Client: My target is a Butyrivibrio protein with a peptidase S24/S26A/S26B/S26C domain, possibly shown only in part: MMEQPGNRDEMIHTDAWMPIYLEGLKEGKKVKLTPFGFSMYPILVGGRDSLILNKIDRKLKRGDICLYRRDTGIYVTHSVHHVDKTGIYLLGESQTGIEGPLSMDHMLAYAEGFIRKGKLYSCSNSLYRFFHEIWMILRPVRPVLIKAYRKVMKY

The starting nanobody is: DVQLVESGGGLVQPGGSLRLSCAASGFTFSIEYMGWFRQAPGKEREFIGAIRLSSGTTYYAVSEKGRFTISRDNSKNTLYLQMNSLRPEDTAVYYCAAPGWDPNSGIFDGDRVFWGQGTLVTVSS

Folding the sequences together gives this model.
């Protein structure tokens, strides 16, 4: 049975270059990657929009968008829902289920910014973080909101 | 833009050795890593390994079993792949590749990788 678009994790192509990008991050370089899938919808549309990734050089906090590796070896980008003594909990932008706890060993990078419809946005921008926090608070009603949003948007 | 041209492919007997070269030209300041891939007929491209041009540090795929060695000559903008103890299963088109790099911003463009045309290696009796 095929999965519906809003139920799939946002996946990064695990093309052979990922190990090299990770080494570059450790060396202080940044990586622009275009994820695919629908788990970051509507903030990012997979295949269209890109993340600007940086190494984790500070404590992760609620609202950060992170690249991490699951035990299955799959690379995923999701938002941090919260961090506590047991670990890091993550949530895709189009999802209501929270994933975690994950240890820091799984966390590879965080997004300092993103390119949406060709325009660069900073993940540290106060307006962005304010609206992103509202979106996270609205988690239980996201399916309804996403359905309405798709009717307005052609994508 | 960067142009990558592989050479050195050919027919070799099992157990033999072959050295591939990849010459980079154009805006070579826009690359920092170069790597080798291969693609057997009907299969997906497979990562072999890479080298960081500024340091010479090499990285090999987990599946690589130590028969291949990557090196470079920065004065010639050339990447090498030394292949030893070749087996029929190594028959493939071998590709050189480099991800886009902007030294001013410090950003790799993970969506833009420069690829060579490939060079065929055939391992057969």
């Amino acid at each position: 049975m095929m999965e519906q678009p809003g139920n799939r994790d946002e996946m990064i192509h695990t093309d052979a270059w990922m190990p090299i990008y990770l080494e570059g991050l450790k060396e202080g370089k940044k990586v622009k990657l275009t994820p695919f899938g629908f788990s970051m919808y509507p903030i990012l549309v997979g295949g269209r929009d890109s993340l600007i990734l940086n190494k984790i050089d500070r404590k992760l906090k609620r609202g950060d968008i992170c690249l991490y590796r699951r035990d299955t070896g799959i690379y995923v980008t999701h938002s941090v829902h919260h961090v506590d003594k047991t670990g890091i909990y993550l949530l895709g932008e189009s999802q209501t289920g929270i994933e975690g706890p994950l240890s820091m060993d799984h966390m590879l990078a965080y997004a300092e910014g993103f390119i949406r419809k060709g325009k660069l946005y900073s993940c540290s921008n106060s307006l962005y973080r304010f609206f992103h926090e509202i979106w996270m608070i609205l988690r239980p009603v996201r399916p309804v909101l996403i359905k309405a949003y798709r009717k307005v948007m052609k994508y | 833009d960067v142009q990558l041209v592989e050479s050195g492919g050919g027919l070799v007997q099992p157990g033999g050795s072959l050295r591939l070269s990849c010459a980079a030209s154009g805006f070579t300041f826009s690359i920092e890593y170069m790597g080798w891939f291969r693609q057997a007929p009907g299969k997906e491209r497979e990562f072999i390994g890479a080298i960081r041009l500024s340091s010479g540090t090499t990285y090999y795929a987990v599946s690589e079993k130590g028969r291949f060695t990557i090196s470079r000559d920065n004065s010639k903008n050339t990447l090498y792949l030394q292949m030893n103890s070749l087996r029929p299963e190594d028959t493939a088109v071998y590709y050189c590749a480099a991800p886009g790099w902007d030294p001013n911003s410090g950003i790799f463009d993970g969506d833009r990788v420069f690829w060579g045309q490939g060079t065929l290696v055939t391992v057969s009796s």

Where do they meet?

Consultant: The nanobody covers a target helix bearing Trp17, Ile20, Tyr21 and Glu27, while its CDR3 loop pairs with the target strand at Lys30 to Lys32. Numbering is sequential along each chain, not an antibody scheme. The structures and the effect of every change come from computational prediction, not measurement.

Client: What about changing nanobody Ala50 to Val and Gly106 to Trp?

Consultant: Ala50, in CDR2, touches target Trp17 and Ile20; Gly106, in CDR3, hydrogen-bonds to the target backbone at Lys30. Predicted binding is reduced. Trp106 keeps that bond, while Val50 loses Trp17. Extra bulk may disturb the fit, but either change could be responsible.

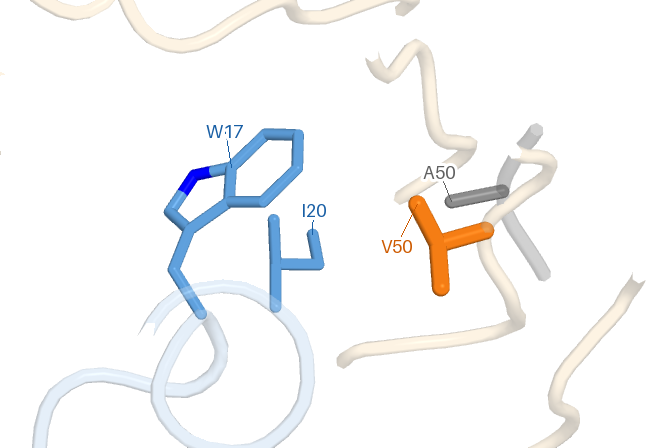
Ala50 to Val near target Trp17 and Ile20, with the old side chain gray, the new one orange and target residues blue. Here and below, any dashes link polar atoms that lie close in one sampled model; only those that persist from model to model count as bonds in the text.

Client: And Phe108 to Glu?

Consultant: This CDR3 ring lies against target Tyr21, Lys29 and Val31, its backbone bonded to Lys30 and Lys32. Predicted affinity is far lower, and the variant cannot be placed reliably. A charge probably suits this largely nonpolar spot poorly.

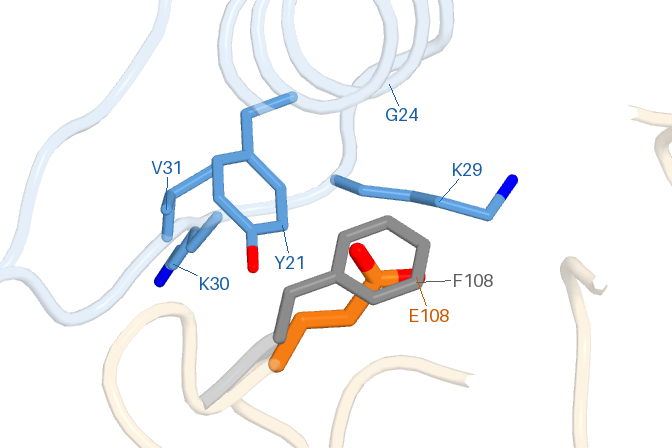
Phe108 to Glu, overlaid on the parent's pose, near target Tyr21, Lys29 and Val31.

Client: How does Glu32 to Trp fare?

Consultant: Glu32, in CDR1, only grazes target Lys29. Predicted binding is essentially unchanged. The nanobody shifts and the tryptophan finds no lasting contact, suggesting that its ring adds little.

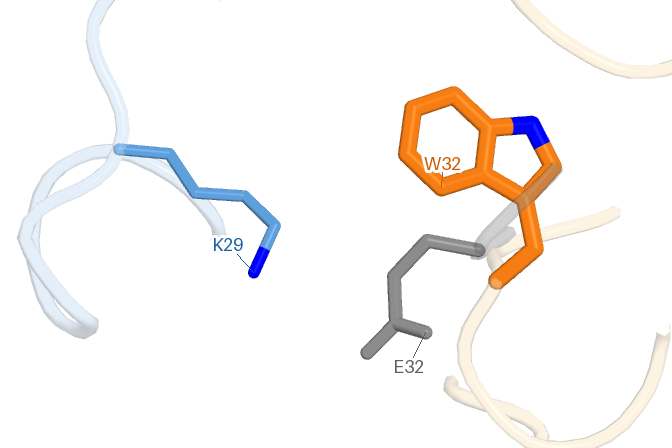
Glu32 to Trp near target Lys29, with the parent overlaid on the new pose.

Client: What about Trp101 to Glu with Phe108 to Tyr?

Consultant: Both CDR3 rings touch target Lys29, and Phe108 also meets target Tyr21 and Val31. This variant is expected to be a weaker binder. Glu101 forms a salt bridge with Lys29 and Tyr108 adds target Gly24, but hydrogen bonds to the target backbone at Lys30 and Thr34 disappear. The charge pair may not repay the lost tryptophan packing.

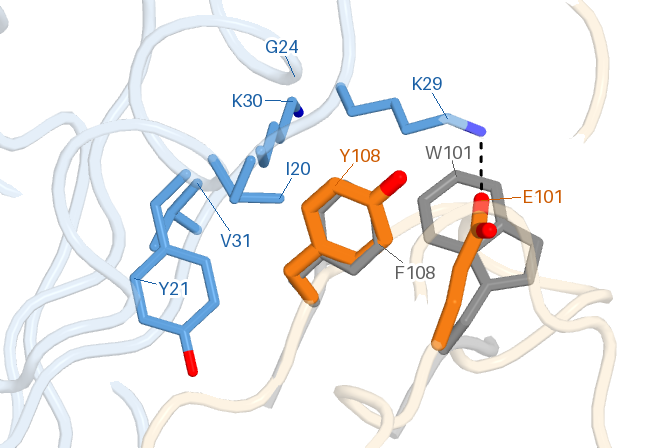
Trp101 to Glu and Phe108 to Tyr near target Tyr21, Gly24 and Lys29.

Client: And Pro99 to Ile?

Consultant: Pro99, in CDR3, rests on target Trp17 and Tyr21. Predicted affinity stays about level. Isoleucine touches both rings too, so it seems to fill the same nonpolar role.

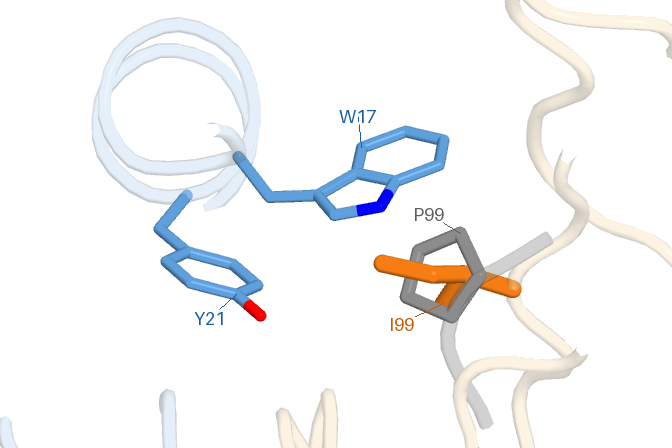
Pro99 to Ile beside target Trp17 and Tyr21.

Client: What does Arg52 to Tyr do?

Consultant: Arg52, in CDR2, makes a salt bridge with target Glu27 but sits near the target's positive Lys29. Predicted binding is about the same. Tyrosine contacts and hydrogen-bonds to both, perhaps offsetting the lost bridge.

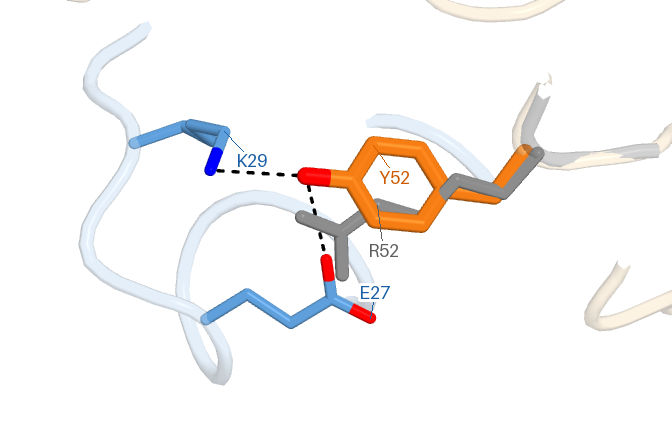
Arg52 to Tyr beside target Glu27 and Lys29.

Client: And Arg52 to Phe?

Consultant: That removes the same bridge to target Glu27. Predicted affinity holds steady. The ring lies along target Glu23, Gly24 and Glu27, so packing can apparently substitute for charge here.

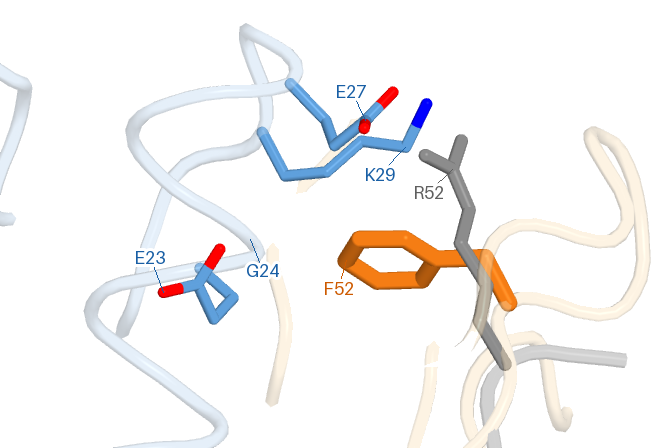
Arg52 to Phe near target Glu23, Gly24 and Glu27.

Client: What about Gly35 to Tyr with Trp101 to Glu?

Consultant: Gly35, in CDR1, just brushes target Trp17, and Trp101 leans on target Lys29. Predicted binding is sharply reduced, and no dependable bound arrangement emerges. Tyrosine may crowd the helix, though neither change is examined alone.

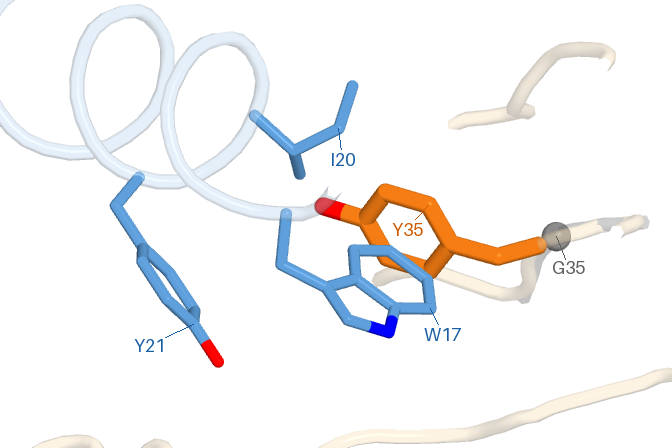
Gly35 to Tyr, overlaid on the parent's pose, near target Trp17, Ile20 and Tyr21.

Client: And Gly110 to Ile?

Consultant: Gly110, in CDR3, shares a backbone hydrogen bond with target Lys32. Predicted affinity is lower. Isoleucine keeps the bond and touches target Thr14, Tyr21, Val31, Lys32 and Leu33. Those gains don't explain the decline; possibly the branched side chain fits too tightly.

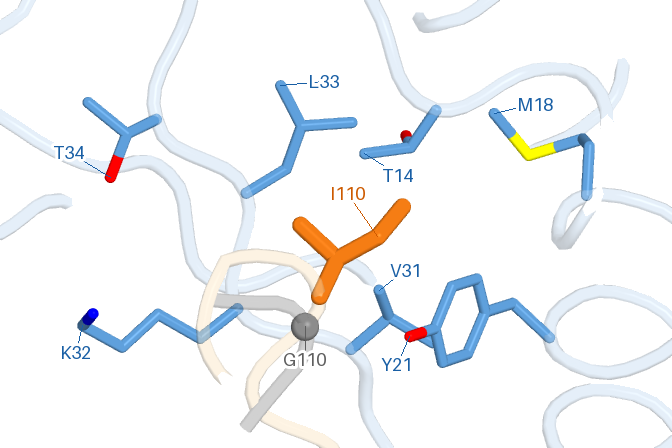
Gly110 to Ile among target Thr14, Tyr21, Val31, Lys32 and Leu33.

Client: How about Gly110 to Ala with Val113 to His?

Consultant: In the parent, still the starting design, Gly110 bonds to target Lys32 and CDR3's Val113 touches target Trp17. Predicted binding is improved, and this variant becomes the parent. Both contacts persist, Ala110 nestles against target Tyr21 and Leu33, and His113 hydrogen-bonds to that tyrosine. A snug methyl group, the new bond or both may help.

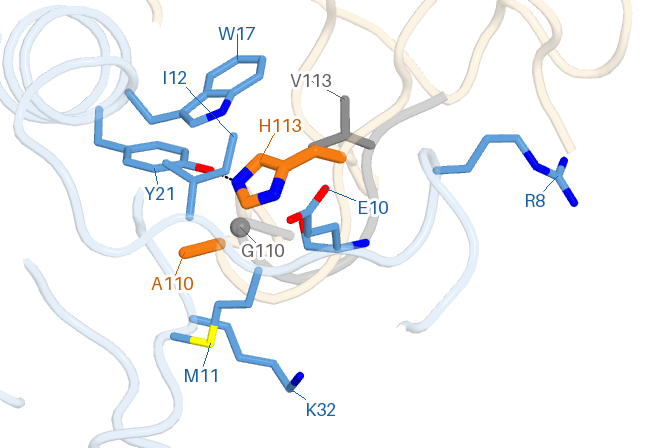
Gly110 to Ala and Val113 to His near target Trp17, Tyr21 and Lys32.

Client: What happens with Arg112 to Gly?

Consultant: This CDR3 arginine has no persistent target contact. The variant is expected to bind more weakly. Glycine has none either, and nanobody Tyr33 loses its hydrogen bond to target Glu27. The effect may be indirect, through a floppier loop.

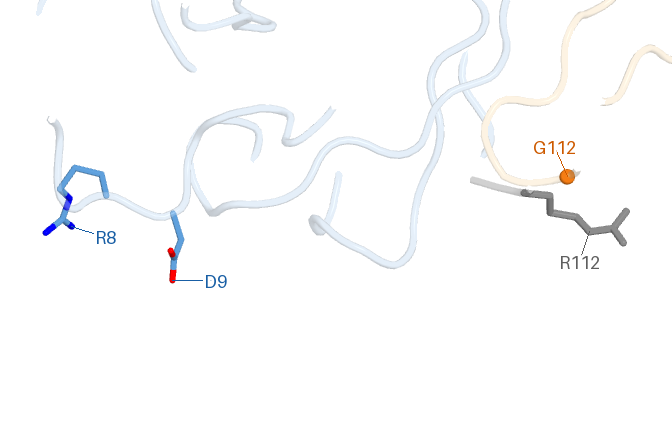
Arg112 to Gly with target Arg8 and Asp9.

Client: And Ile107 to Arg?

Consultant: Ile107, in CDR3, lies along target Lys30, Val31 and Lys32. Predicted affinity is higher, so the change is kept. Arginine touches target Lys30 and Ile52. Its longer reach may help, although hydrogen bonds are lost elsewhere and the contacts give no full explanation.

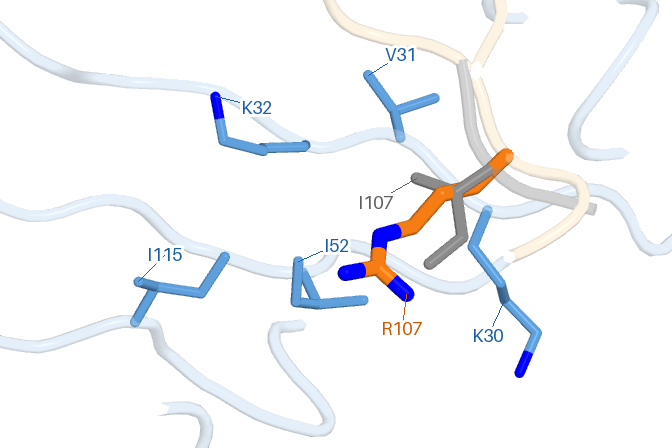
Ile107 to Arg near target Lys30, Val31, Lys32 and Ile52.

Client: What about Pro99 to Leu?

Consultant: In this parent, Pro99 touches target Trp17, Ile20 and Tyr21. Predicted binding is greatly reduced. Leucine misses Ile20, and nanobody Phe108 loses target Ile20 and Val31. Since isoleucine is tolerated in the starting design, leucine's shape or the altered loop around it may matter more than losing proline.

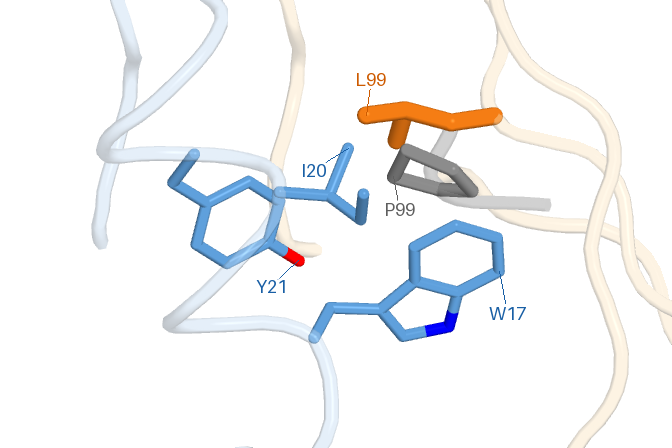
Pro99 to Leu beside target Trp17, Ile20 and Tyr21.

Client: And Ala98 to Pro with Arg107 to Ser?

Consultant: Ala98, early in CDR3, skims target Trp17, while Arg107 meets target Lys30 and Ile52. A much weaker binder is expected. Pro98 still skims Trp17, but Ser107 loses Ile52, and nanobody Tyr59 lets go of target Glu27. Proline may distort the loop, serine may be too short, or both.

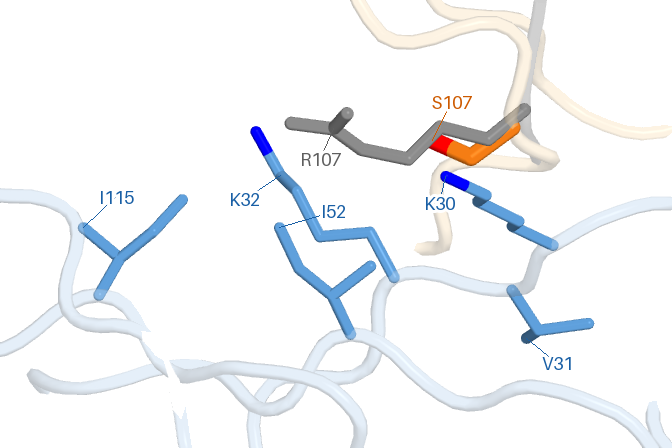
Arg107 to Ser near target Lys30 and Ile52.

Client: How does Tyr33 to Arg fare?

Consultant: Tyr33, in CDR1, touches target Ile20 and hydrogen-bonds to target Glu27. Predicted binding is improved, making this the parent. Arginine retains Ile20 and forms a salt bridge with Glu27, while nanobody Glu32 pairs with target Lys29. These attractions probably outweigh placing arginine near that lysine.

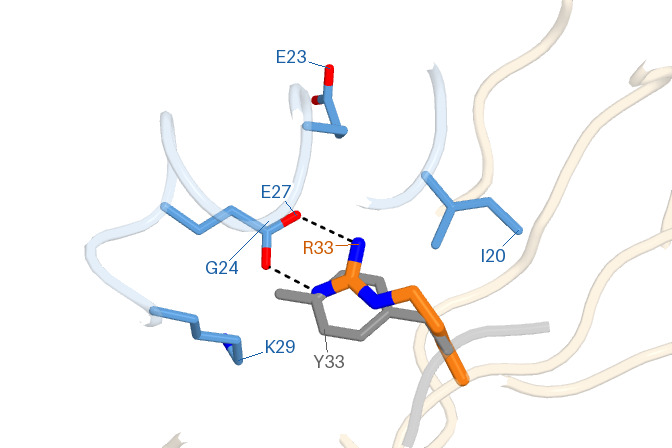
Tyr33 to Arg near target Ile20, Glu27 and Lys29.

Client: What about Phe108 to Tyr alone?

Consultant: Phe108 now rests on target Tyr21 and Lys29, with backbone bonds to Lys30 and Lys32. Predicted binding is effectively unchanged. Tyrosine preserves all of this, suggesting that the ring is what counts. It also hints that Trp101 to Glu drives their paired result, though the parents differ.

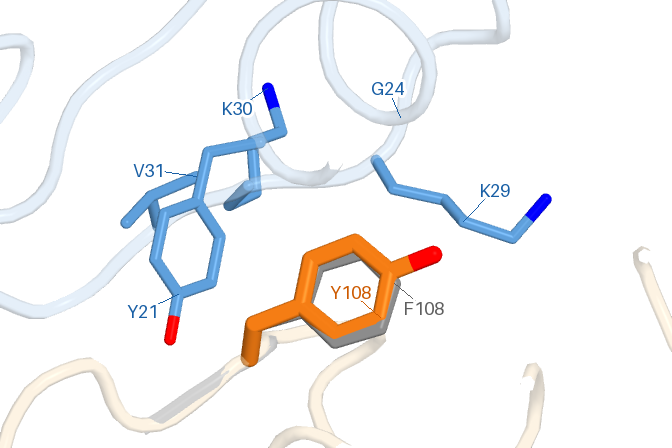
Phe108 to Tyr near target Tyr21, Lys29 and Lys30.

Client: And Arg52 to Lys?

Consultant: Arg52 contacts target Glu27 and pairs with its charge. Predicted affinity is similar, so the parent stays. Lysine makes the same salt bridge, which likely explains the tie.

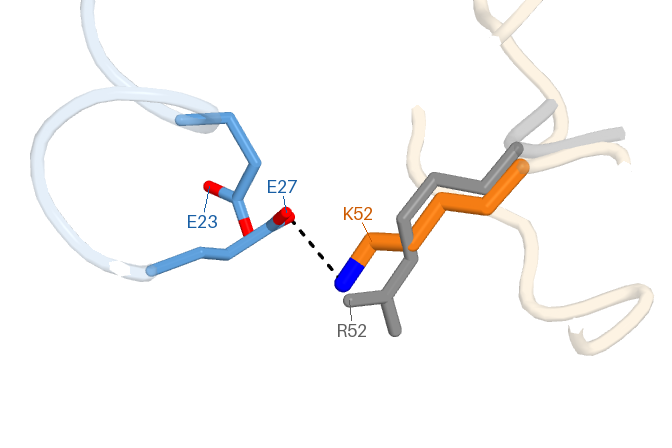
Arg52 to Lys beside target Glu23 and Glu27.

Client: Which design comes out best overall?

Consultant: The one combining Tyr33 to Arg, Ile107 to Arg, Gly110 to Ala and Val113 to His, with predicted binding far better than the start: DVQLVESGGGLVQPGGSLRLSCAASGFTFSIERMGWFRQAPGKEREFIGAIRLSSGTTYYAVSEKGRFTISRDNSKNTLYLQMNSLRPEDTAVYYCAAPGWDPNSGRFDADRHFWGQGTLVTVSS

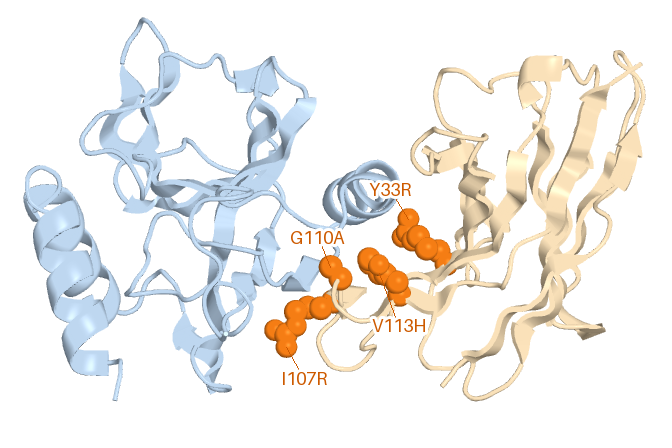
The whole final complex, with the target pale blue, the nanobody pale orange and changed side chains as orange spheres.

Client: So what does this target want from a binder?

Consultant: The predictions favor nonpolar cover for target Trp17, Ile20 and Tyr21, supplied by nanobody Phe37, Phe47, Pro99 and an aromatic ring at 108. They favor backbone pairing between CDR3 and the target strand, with nanobody Asp109 and Asp111 meeting the charge of target Lys32. Arginine suits nanobody position 107, reaching target Ile52, and position 33, facing target Glu27. Nanobody Ala110 and His113 are favored as a pair, while position 52 accepts positive or aromatic side chains.

On the nanobody, the predictions argue against glutamate at 108, leucine at 99, isoleucine at 110 and glycine at 112. Added bulk at 35, 50 or 106, glutamate at 101, proline at 98 and serine at 107 also deserve caution, though each appears only alongside another change.